# Shaping a nanobody against YoeB

The binder covers a surface of the cyanobacterial endoribonuclease YoeB where a helical stretch lies beside β-strands, with hydrophobic and charged side chains intermixed.

Target sequence: MGDEGDIQRQREAVFQPEFIEDLEYWVSKDRKMALRILKIVKEILRDPFEGIGKPEPLKYEYSGCWSRRINQEHRLVYLVSEDRIDFLKARYHYE

Starting nanobody (VHH): QVQLQESGGGLVQAGGSLRLSCAVSGISLSSLVTYWYRQAPGKQRELVAIIISEDTKLYADSAKGRFTISRDNTKNTVYLQMDNLKPEDTAVYYCNALSEDGDYWGQGTQVTVSS

In silico complex, binder last:
Amino acid sequence: MGDEGDIQRQREAVFQPEFIEDLEYWVSKDRKMALRILKIVKEILRDPFEGIGKPEPLKYEYSGCWSRRINQEHRLVYLVSEDRIDFLKARYHYE
Amino acid sequence: QVQLQESGGGLVQAGGSLRLSCAVSGISLSSLVTYWYRQAPGKQRELVAIIISEDTKLYADSAKGRFTISRDNTKNTVYLQMDNLKPEDTAVYYCNALSEDGDYWGQGTQVTVSS
Repeated sequence: MGDEGDIQRQREAVFQPEFIEDLEYWVSKDRKMALRILKIVKEILRDPFEGIGKPEPLKYEYSGCWSRRINQEHRLVYLVSEDRIDFLKARYHYE
Repeated sequence: QVQLQESGGGLVQAGGSLRLSCAVSGISLSSLVTYWYRQAPGKQRELVAIIISEDTKLYADSAKGRFTISRDNTKNTVYLQMDNLKPEDTAVYYCNALSEDGDYWGQGTQVTVSS
């Protein structure tokens, strides 16, 4: 656990198609939300396991993924690997 | 007013490189999130890269390892370095910038990669 958390270099960031669709939704609906999502992305790249938005590991079909709260209704979902972070979703939360 | 103008596109052979530039006027880059998008004829627009700050860059999986987004705040310009180009990279490339006040787009620059 701690060995992977000791890497000081930032992981590479990759955004997946659904994340892009969600971000474009927020650009059109609520520009401030879009900017907040990107701030959370920056924080995740600095530390994927601690920080704003109550980082939580996900289970079941999202095993290996983590979430951050964007607000009460919406979550940012991401997958952490040794050398990269994949950003999957930024709208709604797991149901 | 805020304007974005892309340049640097053109015709290049597969395996080659191009550097795209996006000159921004009317607003400082330091207050913006900047994107490169591309759109091939008959296809949906595809996000290629985002730069939030000089240290924070995001890439689509198709661009990882081949494309590099960067910016020069003193020239108020964002760049996309594209290496090892492939025919499937052929598209119009658009610069886009986002602030609390607006979503700004350039007119696009054509990149054509021949085999």

Every structure and outcome here comes from computation, and none has been checked by experiment. Residues are numbered sequentially along each chain, without an antibody numbering scheme. Each step changes the binder and is compared with the parent sequence, meaning the best design up to that point.

## CDR2 and its neighbors

What does Ser53→Asp do in CDR2? It outperforms the starting design in silico. The serine only grazes target Lys42, whereas aspartate packs against it and forms a salt bridge. This pairing of opposite charges probably explains the gain, and Asp53 joins the parent sequence.

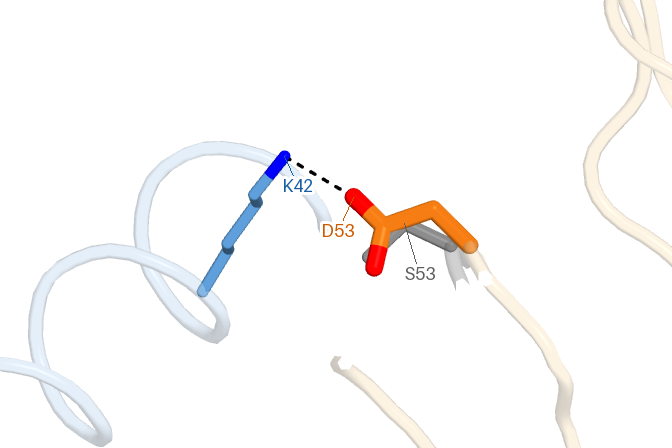
Ser53→Asp beside target Lys42, with the old side chain gray, the new one orange and target residues blue. Only one of the repeated predictions is pictured each time, with dashes for its possible hydrogen bonds; some don't hold up in repeat predictions, and the text doesn't count them.

How does Leu58→Arg in CDR2 fare alongside Leu98→Glu and Ser99→Ile in CDR3? The predicted effect is strongly negative, and no reliable binding mode emerges. In the parent, Leu58 rests on target Ala13, Phe15 and Val41, Leu98 rests on target Val27, Arg31 and Leu35, and Ser99 makes little contact. Putting charges on these largely nonpolar patches may be costly, but the changes cannot be judged separately here.

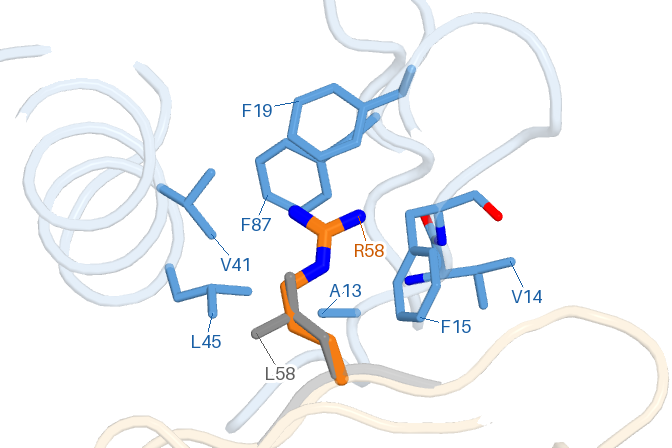
Leu58→Arg, overlaid on the earlier pose, near target Ala13, Phe15, Val41 and Phe87.

What follows from Thr56→Asp in CDR2? The variant underperforms badly in silico and cannot be placed with confidence. Thr56 packs against target Lys42, so an acid might seem a natural partner. Perhaps this position needs threonine's shape against the lysine's hydrocarbon stem more than a charge. The parent keeps Thr56.

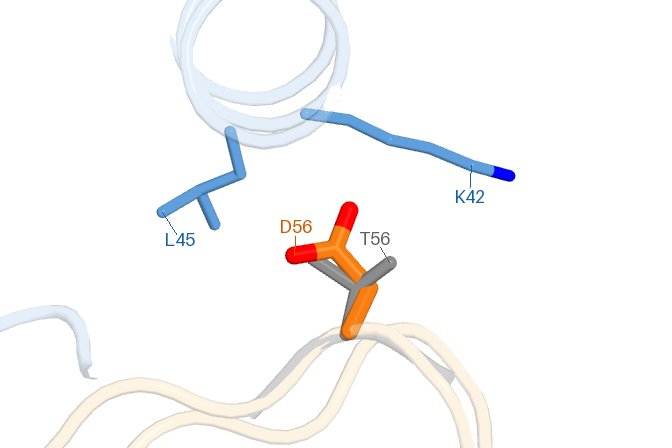
Thr56→Asp, overlaid on the earlier pose, with target Lys42 and Leu45.

## CDR3 and the loops around it

What happens with Leu98→Trp in CDR3? The predicted effect is large and positive. Tryptophan retains leucine's contacts with target Val27, Arg31 and Leu35 and extends to Ala34 and Leu38, so its broad ring appears to cover this helical surface more fully. Binder Ile52 also gains packing on target Lys42, and binder Glu100 forms a salt bridge with target Lys32. Trp98 is carried forward.

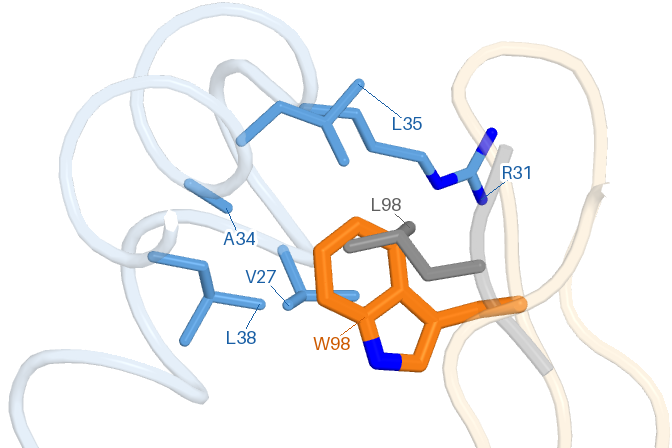
Leu98→Trp against target Val27, Arg31, Ala34, Leu35 and Leu38.

What comes of Thr56→Val with the CDR3 changes Ser99→Thr and Gly102→Leu? Together they underperform by a wide margin in silico. Val56 only brushes target Lys42, where threonine packs, and positions 99 and 102 stay peripheral. Binder Leu47 loses its packing on target Phe15, and binder Leu58 loses target Ala13 and Phe87. This loosening may outweigh a new salt bridge from binder Asp103 to target Arg31.

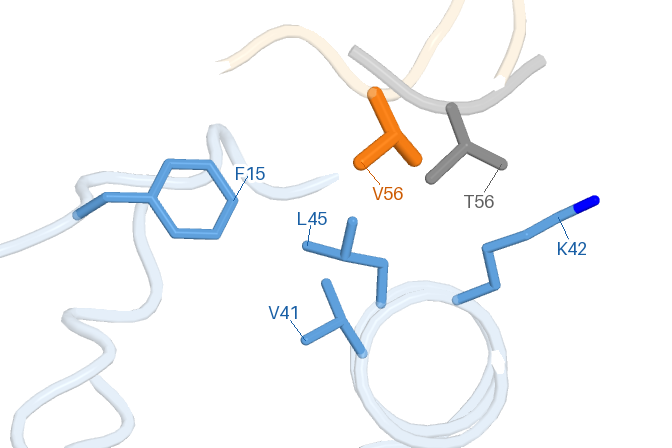
Thr56→Val near target Phe15, Val41, Lys42 and Leu45.

How does CDR3 respond to Ser99→Ala, Glu100→Leu and Gly102→Tyr? The predicted effect is sharply negative, leaving the complex's arrangement uncertain. The parent's Ser99 and Gly102 hardly meet the target, but Glu100 hydrogen-bonds through its backbone to target Arg31 and pairs with Lys32. Leucine cannot supply that salt bridge, which may be part of the cost.

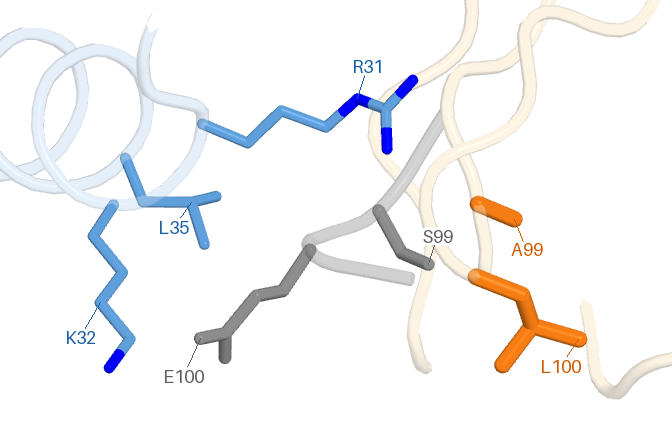
Glu100→Leu and Ser99→Ala, overlaid on the earlier pose, with target Arg31, Lys32 and Leu35.

What about Thr56→Gly, Leu58→Met and Gly102→Ser? This set heavily underperforms in silico, with no dependable docking. Glycine removes the side chain that lies on target Lys42, and flexible methionine replaces a branched leucine seated on target Ala13, Phe15, Val41 and Phe87. Either could unsettle CDR2, and a role for Ser102 cannot be excluded.

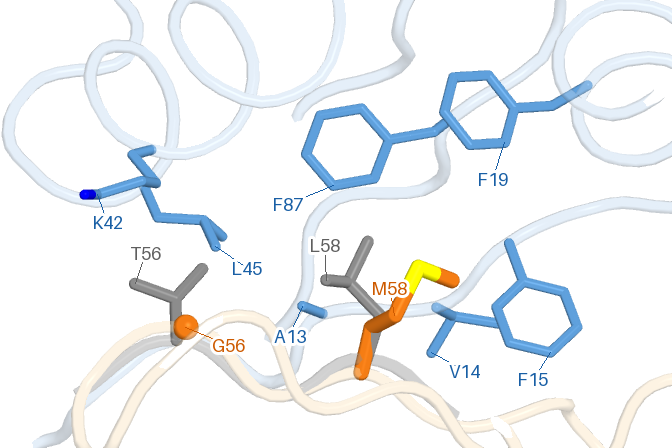
Leu58→Met and Thr56→Gly, overlaid on the earlier pose, near target Ala13, Phe15, Lys42 and Phe87.

## CDR1 facing the helix

What does Tyr35→Arg do in CDR1? Its predicted effect is strongly negative, and the binder finds no convincing placement. Tyr35 sits loosely beside target Leu23 and Val27. These hydrophobic neighbors probably offer little compensation for burying a positive charge.

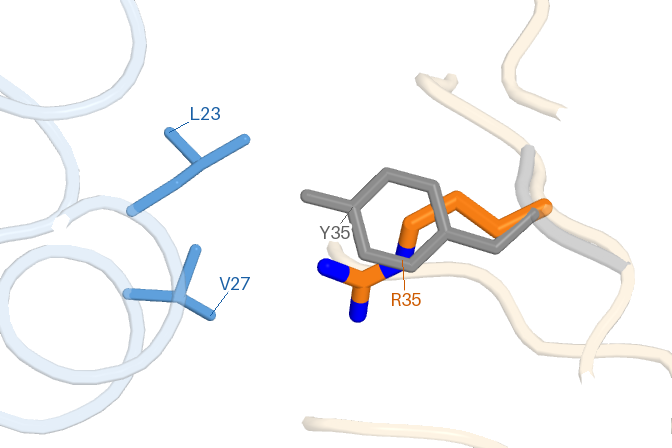
Tyr35→Arg, overlaid on the earlier pose, beside target Leu23 and Val27.

And Tyr35→Val, combined with Glu100→Tyr and Gly102→Tyr? In silico, the variant greatly underperforms the parent. The short valine makes no lasting contact, Tyr100 packs on target Lys32 without a salt bridge, and Tyr102 merely skims Arg31. Binder Asp103 gains packing and a salt bridge with target Arg31, but binder Tyr37 loses its hydrogen bond to target Glu24, and binder Ile52 and Leu58 each lose some packing. No single change can be blamed.

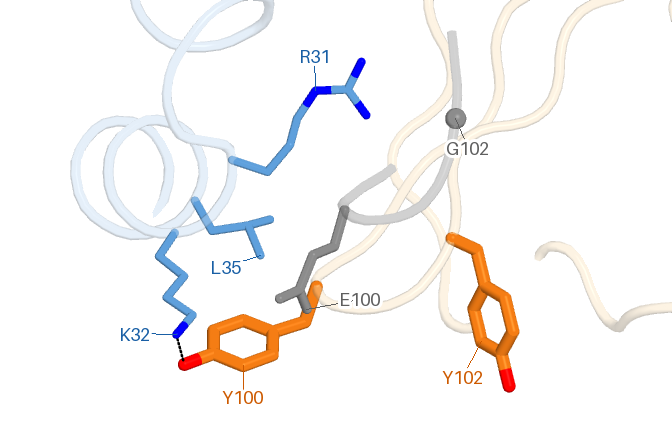
Glu100→Tyr and Gly102→Tyr near target Arg31, Lys32 and Leu35.

## CDR2 between strand and helix

How does Leu58→Arg behave by itself? It underperforms severely in silico and yields no trustworthy complex. This change alone is therefore enough to disrupt the predicted interface, most likely because a long, charged side chain fits poorly where leucine meets target Ala13, Phe15, Val41 and Phe87.

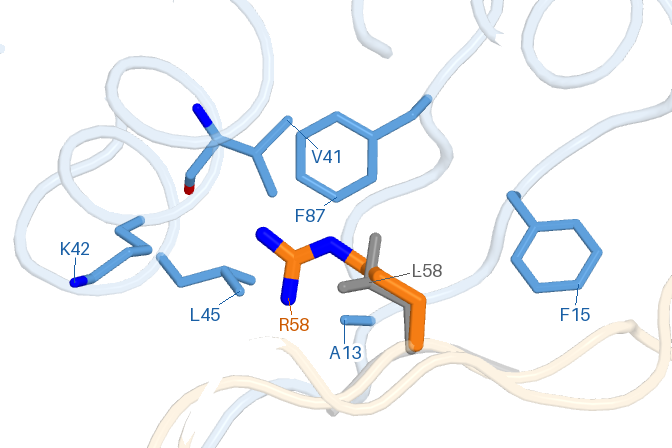
Leu58→Arg, overlaid on the earlier pose, among target Ala13, Phe15, Val41 and Phe87.

What results from Lys57→Tyr, Tyr59→Leu and Gly102→Tyr? The predicted effect is negative and large. The parent's Tyr59 makes backbone-to-backbone hydrogen bonds with target Ala13 and Phe15, while Leu59 only glances off Phe15. Tyr57 loses lysine's faint contact with target Ala13, and Tyr102 stays marginal, although binder Asp103 pairs with target Arg31. Leucine has the same backbone groups as tyrosine, so the lost bonds suggest that this segment shifts.

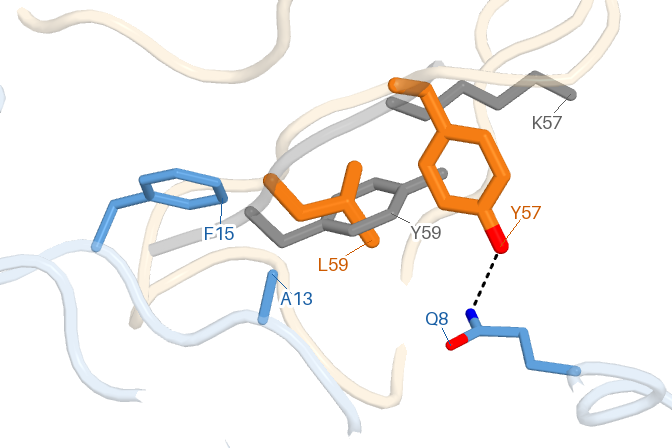
Tyr59→Leu and Lys57→Tyr near target Gln8, Ala13 and Phe15.

What is the effect of Ile52→Trp in CDR2? The design markedly underperforms in silico, and its position on the target becomes unclear. Ile52 already packs against target Leu38 and Lys42, so there may be no room for a bulky ring.

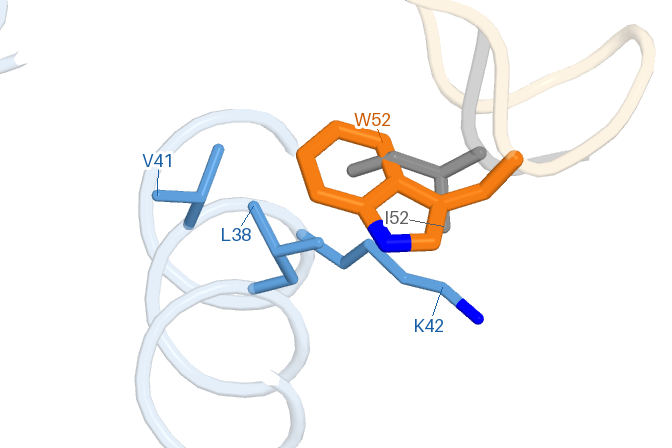
Ile52→Trp, overlaid on the earlier pose, with target Leu38, Val41 and Lys42.

## The helical face and its edges

How do Tyr35→Trp, Ile52→Val and Asp103→Leu work together across the CDRs? They outperform the parent in silico. Trp35 packs on target Leu23, Glu24 and Val27, where tyrosine makes only light contact. Val52 holds target Leu38 but gives up Lys42, and Leu103, like the aspartate, just brushes target Val27 and Arg31. The larger ring at 35 is a plausible source of the gain, though this step does not isolate it. All three changes enter the parent sequence.

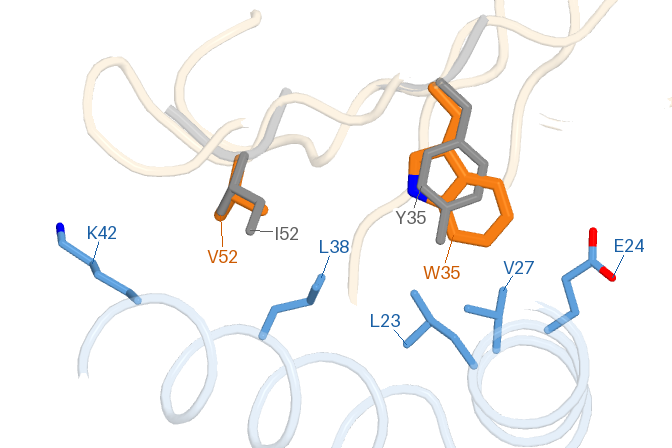
Tyr35→Trp and Ile52→Val with target Leu23, Glu24, Val27, Leu38 and Lys42.

What does Trp98→Tyr bring to CDR3? The predicted effect is strongly negative. Tyrosine keeps target Val27, Arg31, Ala34 and Leu35 but no longer packs on Leu38, while binder Leu103 settles onto target Val27. Leucine at 98 also lacks the Leu38 contact, suggesting that tryptophan's reach matters more than aromatic character alone.

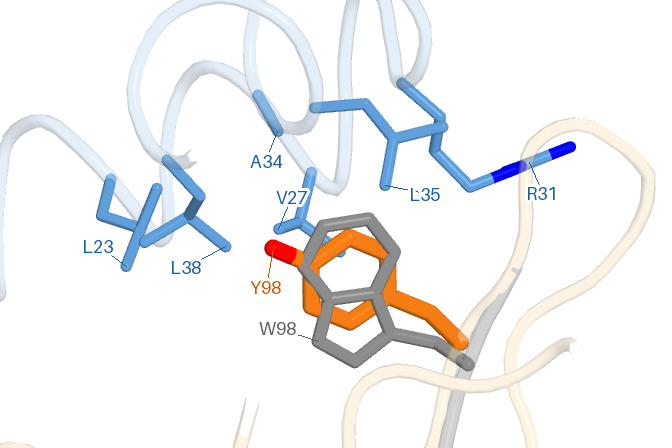
Trp98→Tyr near target Val27, Arg31, Ala34, Leu35 and Leu38.

How does the design fare with Trp35→Tyr, Val52→Ile and Trp98→Ile? It underperforms substantially in silico. Tyr35 only grazes target Val27, Ile52 keeps Leu38, and Ile98 packs on just Arg31 and Leu35. Binder Glu100 trades target Lys32, including the salt bridge, for Leu35, and binder Leu103 gains packing on target Val27. Losing both tryptophans probably leaves the helix too thinly covered.

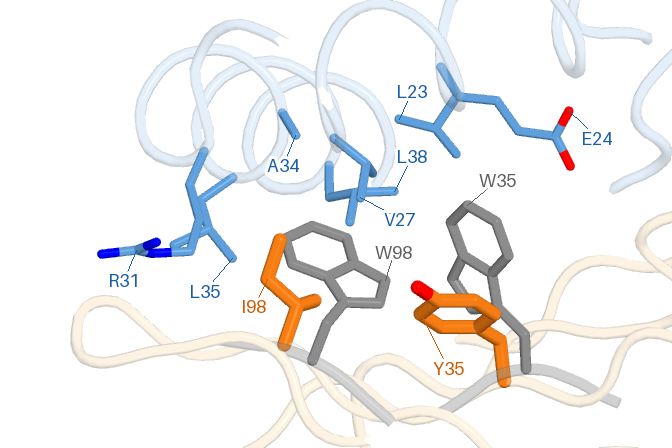
Trp98→Ile and Trp35→Tyr along target Leu23, Glu24, Val27, Arg31, Leu35 and Leu38.

What happens when Tyr59→Thr joins the CDR3 changes Ser99→Ile and Asp101→Leu? Their predicted effect is heavily negative, and none of the new residues keeps a steady contact. Gone are the backbone hydrogen bonds from binder Tyr59 to target Ala13 and Phe15 and from binder Ser99 to target Arg31, along with Asp101's light touch. Binder Trp35 also loses target Glu24, and binder Glu100 loses its salt bridge. The interface seems to loosen at both ends.

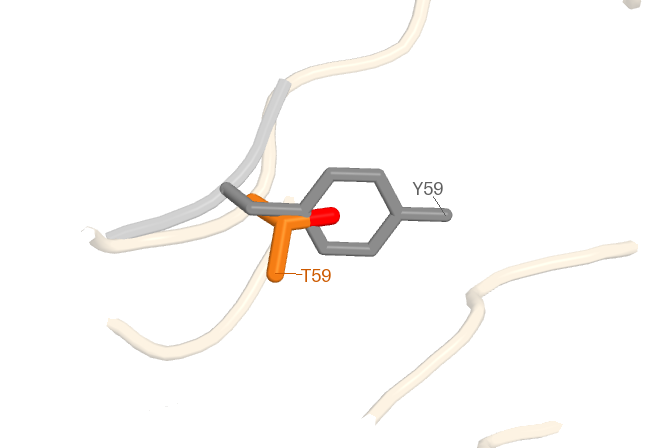
Tyr59→Thr, with the old binder laid onto the new pose and no target residue close enough to draw.

## The whole interface

The best design carries Tyr35→Trp, Ile52→Val, Ser53→Asp, Leu98→Trp and Asp103→Leu. It far outperforms the starting nanobody in silico, with a confidently predicted interface.

Final sequence: QVQLQESGGGLVQAGGSLRLSCAVSGISLSSLVTWWYRQAPGKQRELVAIIVDEDTKLYADSAKGRFTISRDNTKNTVYLQMDNLKPEDTAVYYCNAWSEDGLYWGQGTQVTVSS

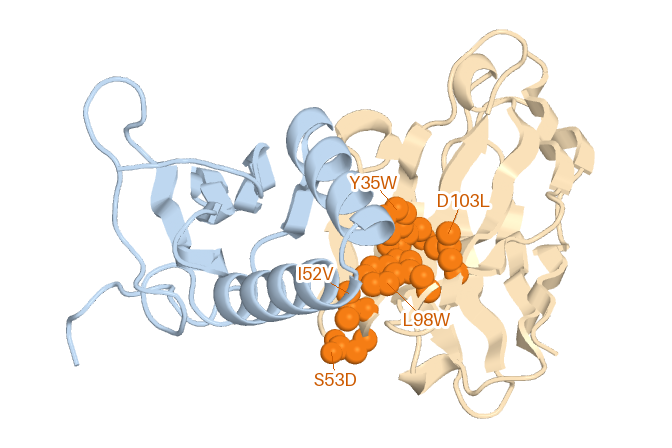
The final complex, with the target pale blue, the binder pale orange and side chains that differ from the start as orange spheres.

The predictions favor broad hydrophobic coverage of the target helix. Tryptophan at binder position 98, spanning target Val27 to Leu38, has the clearest support, while tryptophan at 35 is supported only in combination with other changes. Binder position 52 suits a compact branched residue against target Leu38, and Leu58 suits the nonpolar patch around target Phe15, which framework Leu47 and Ala60 also contact.

Around this core, the models favor binder Asp53 and Thr56 at target Lys42, and binder Glu100 at target Lys32. The best design also retains Tyr59's backbone pairing with the target strand, Tyr37's hydrogen bond to target Glu24 and Asp61's salt bridge to target Arg84, though Tyr37 and Asp61 are never varied.

The predictions argue against arginine at binder positions 35 or 58, aspartate at 56, tryptophan at 52 and smaller side chains at 98. They also suggest caution with changes that disturb the backbone hydrogen bonds at 59 and 99.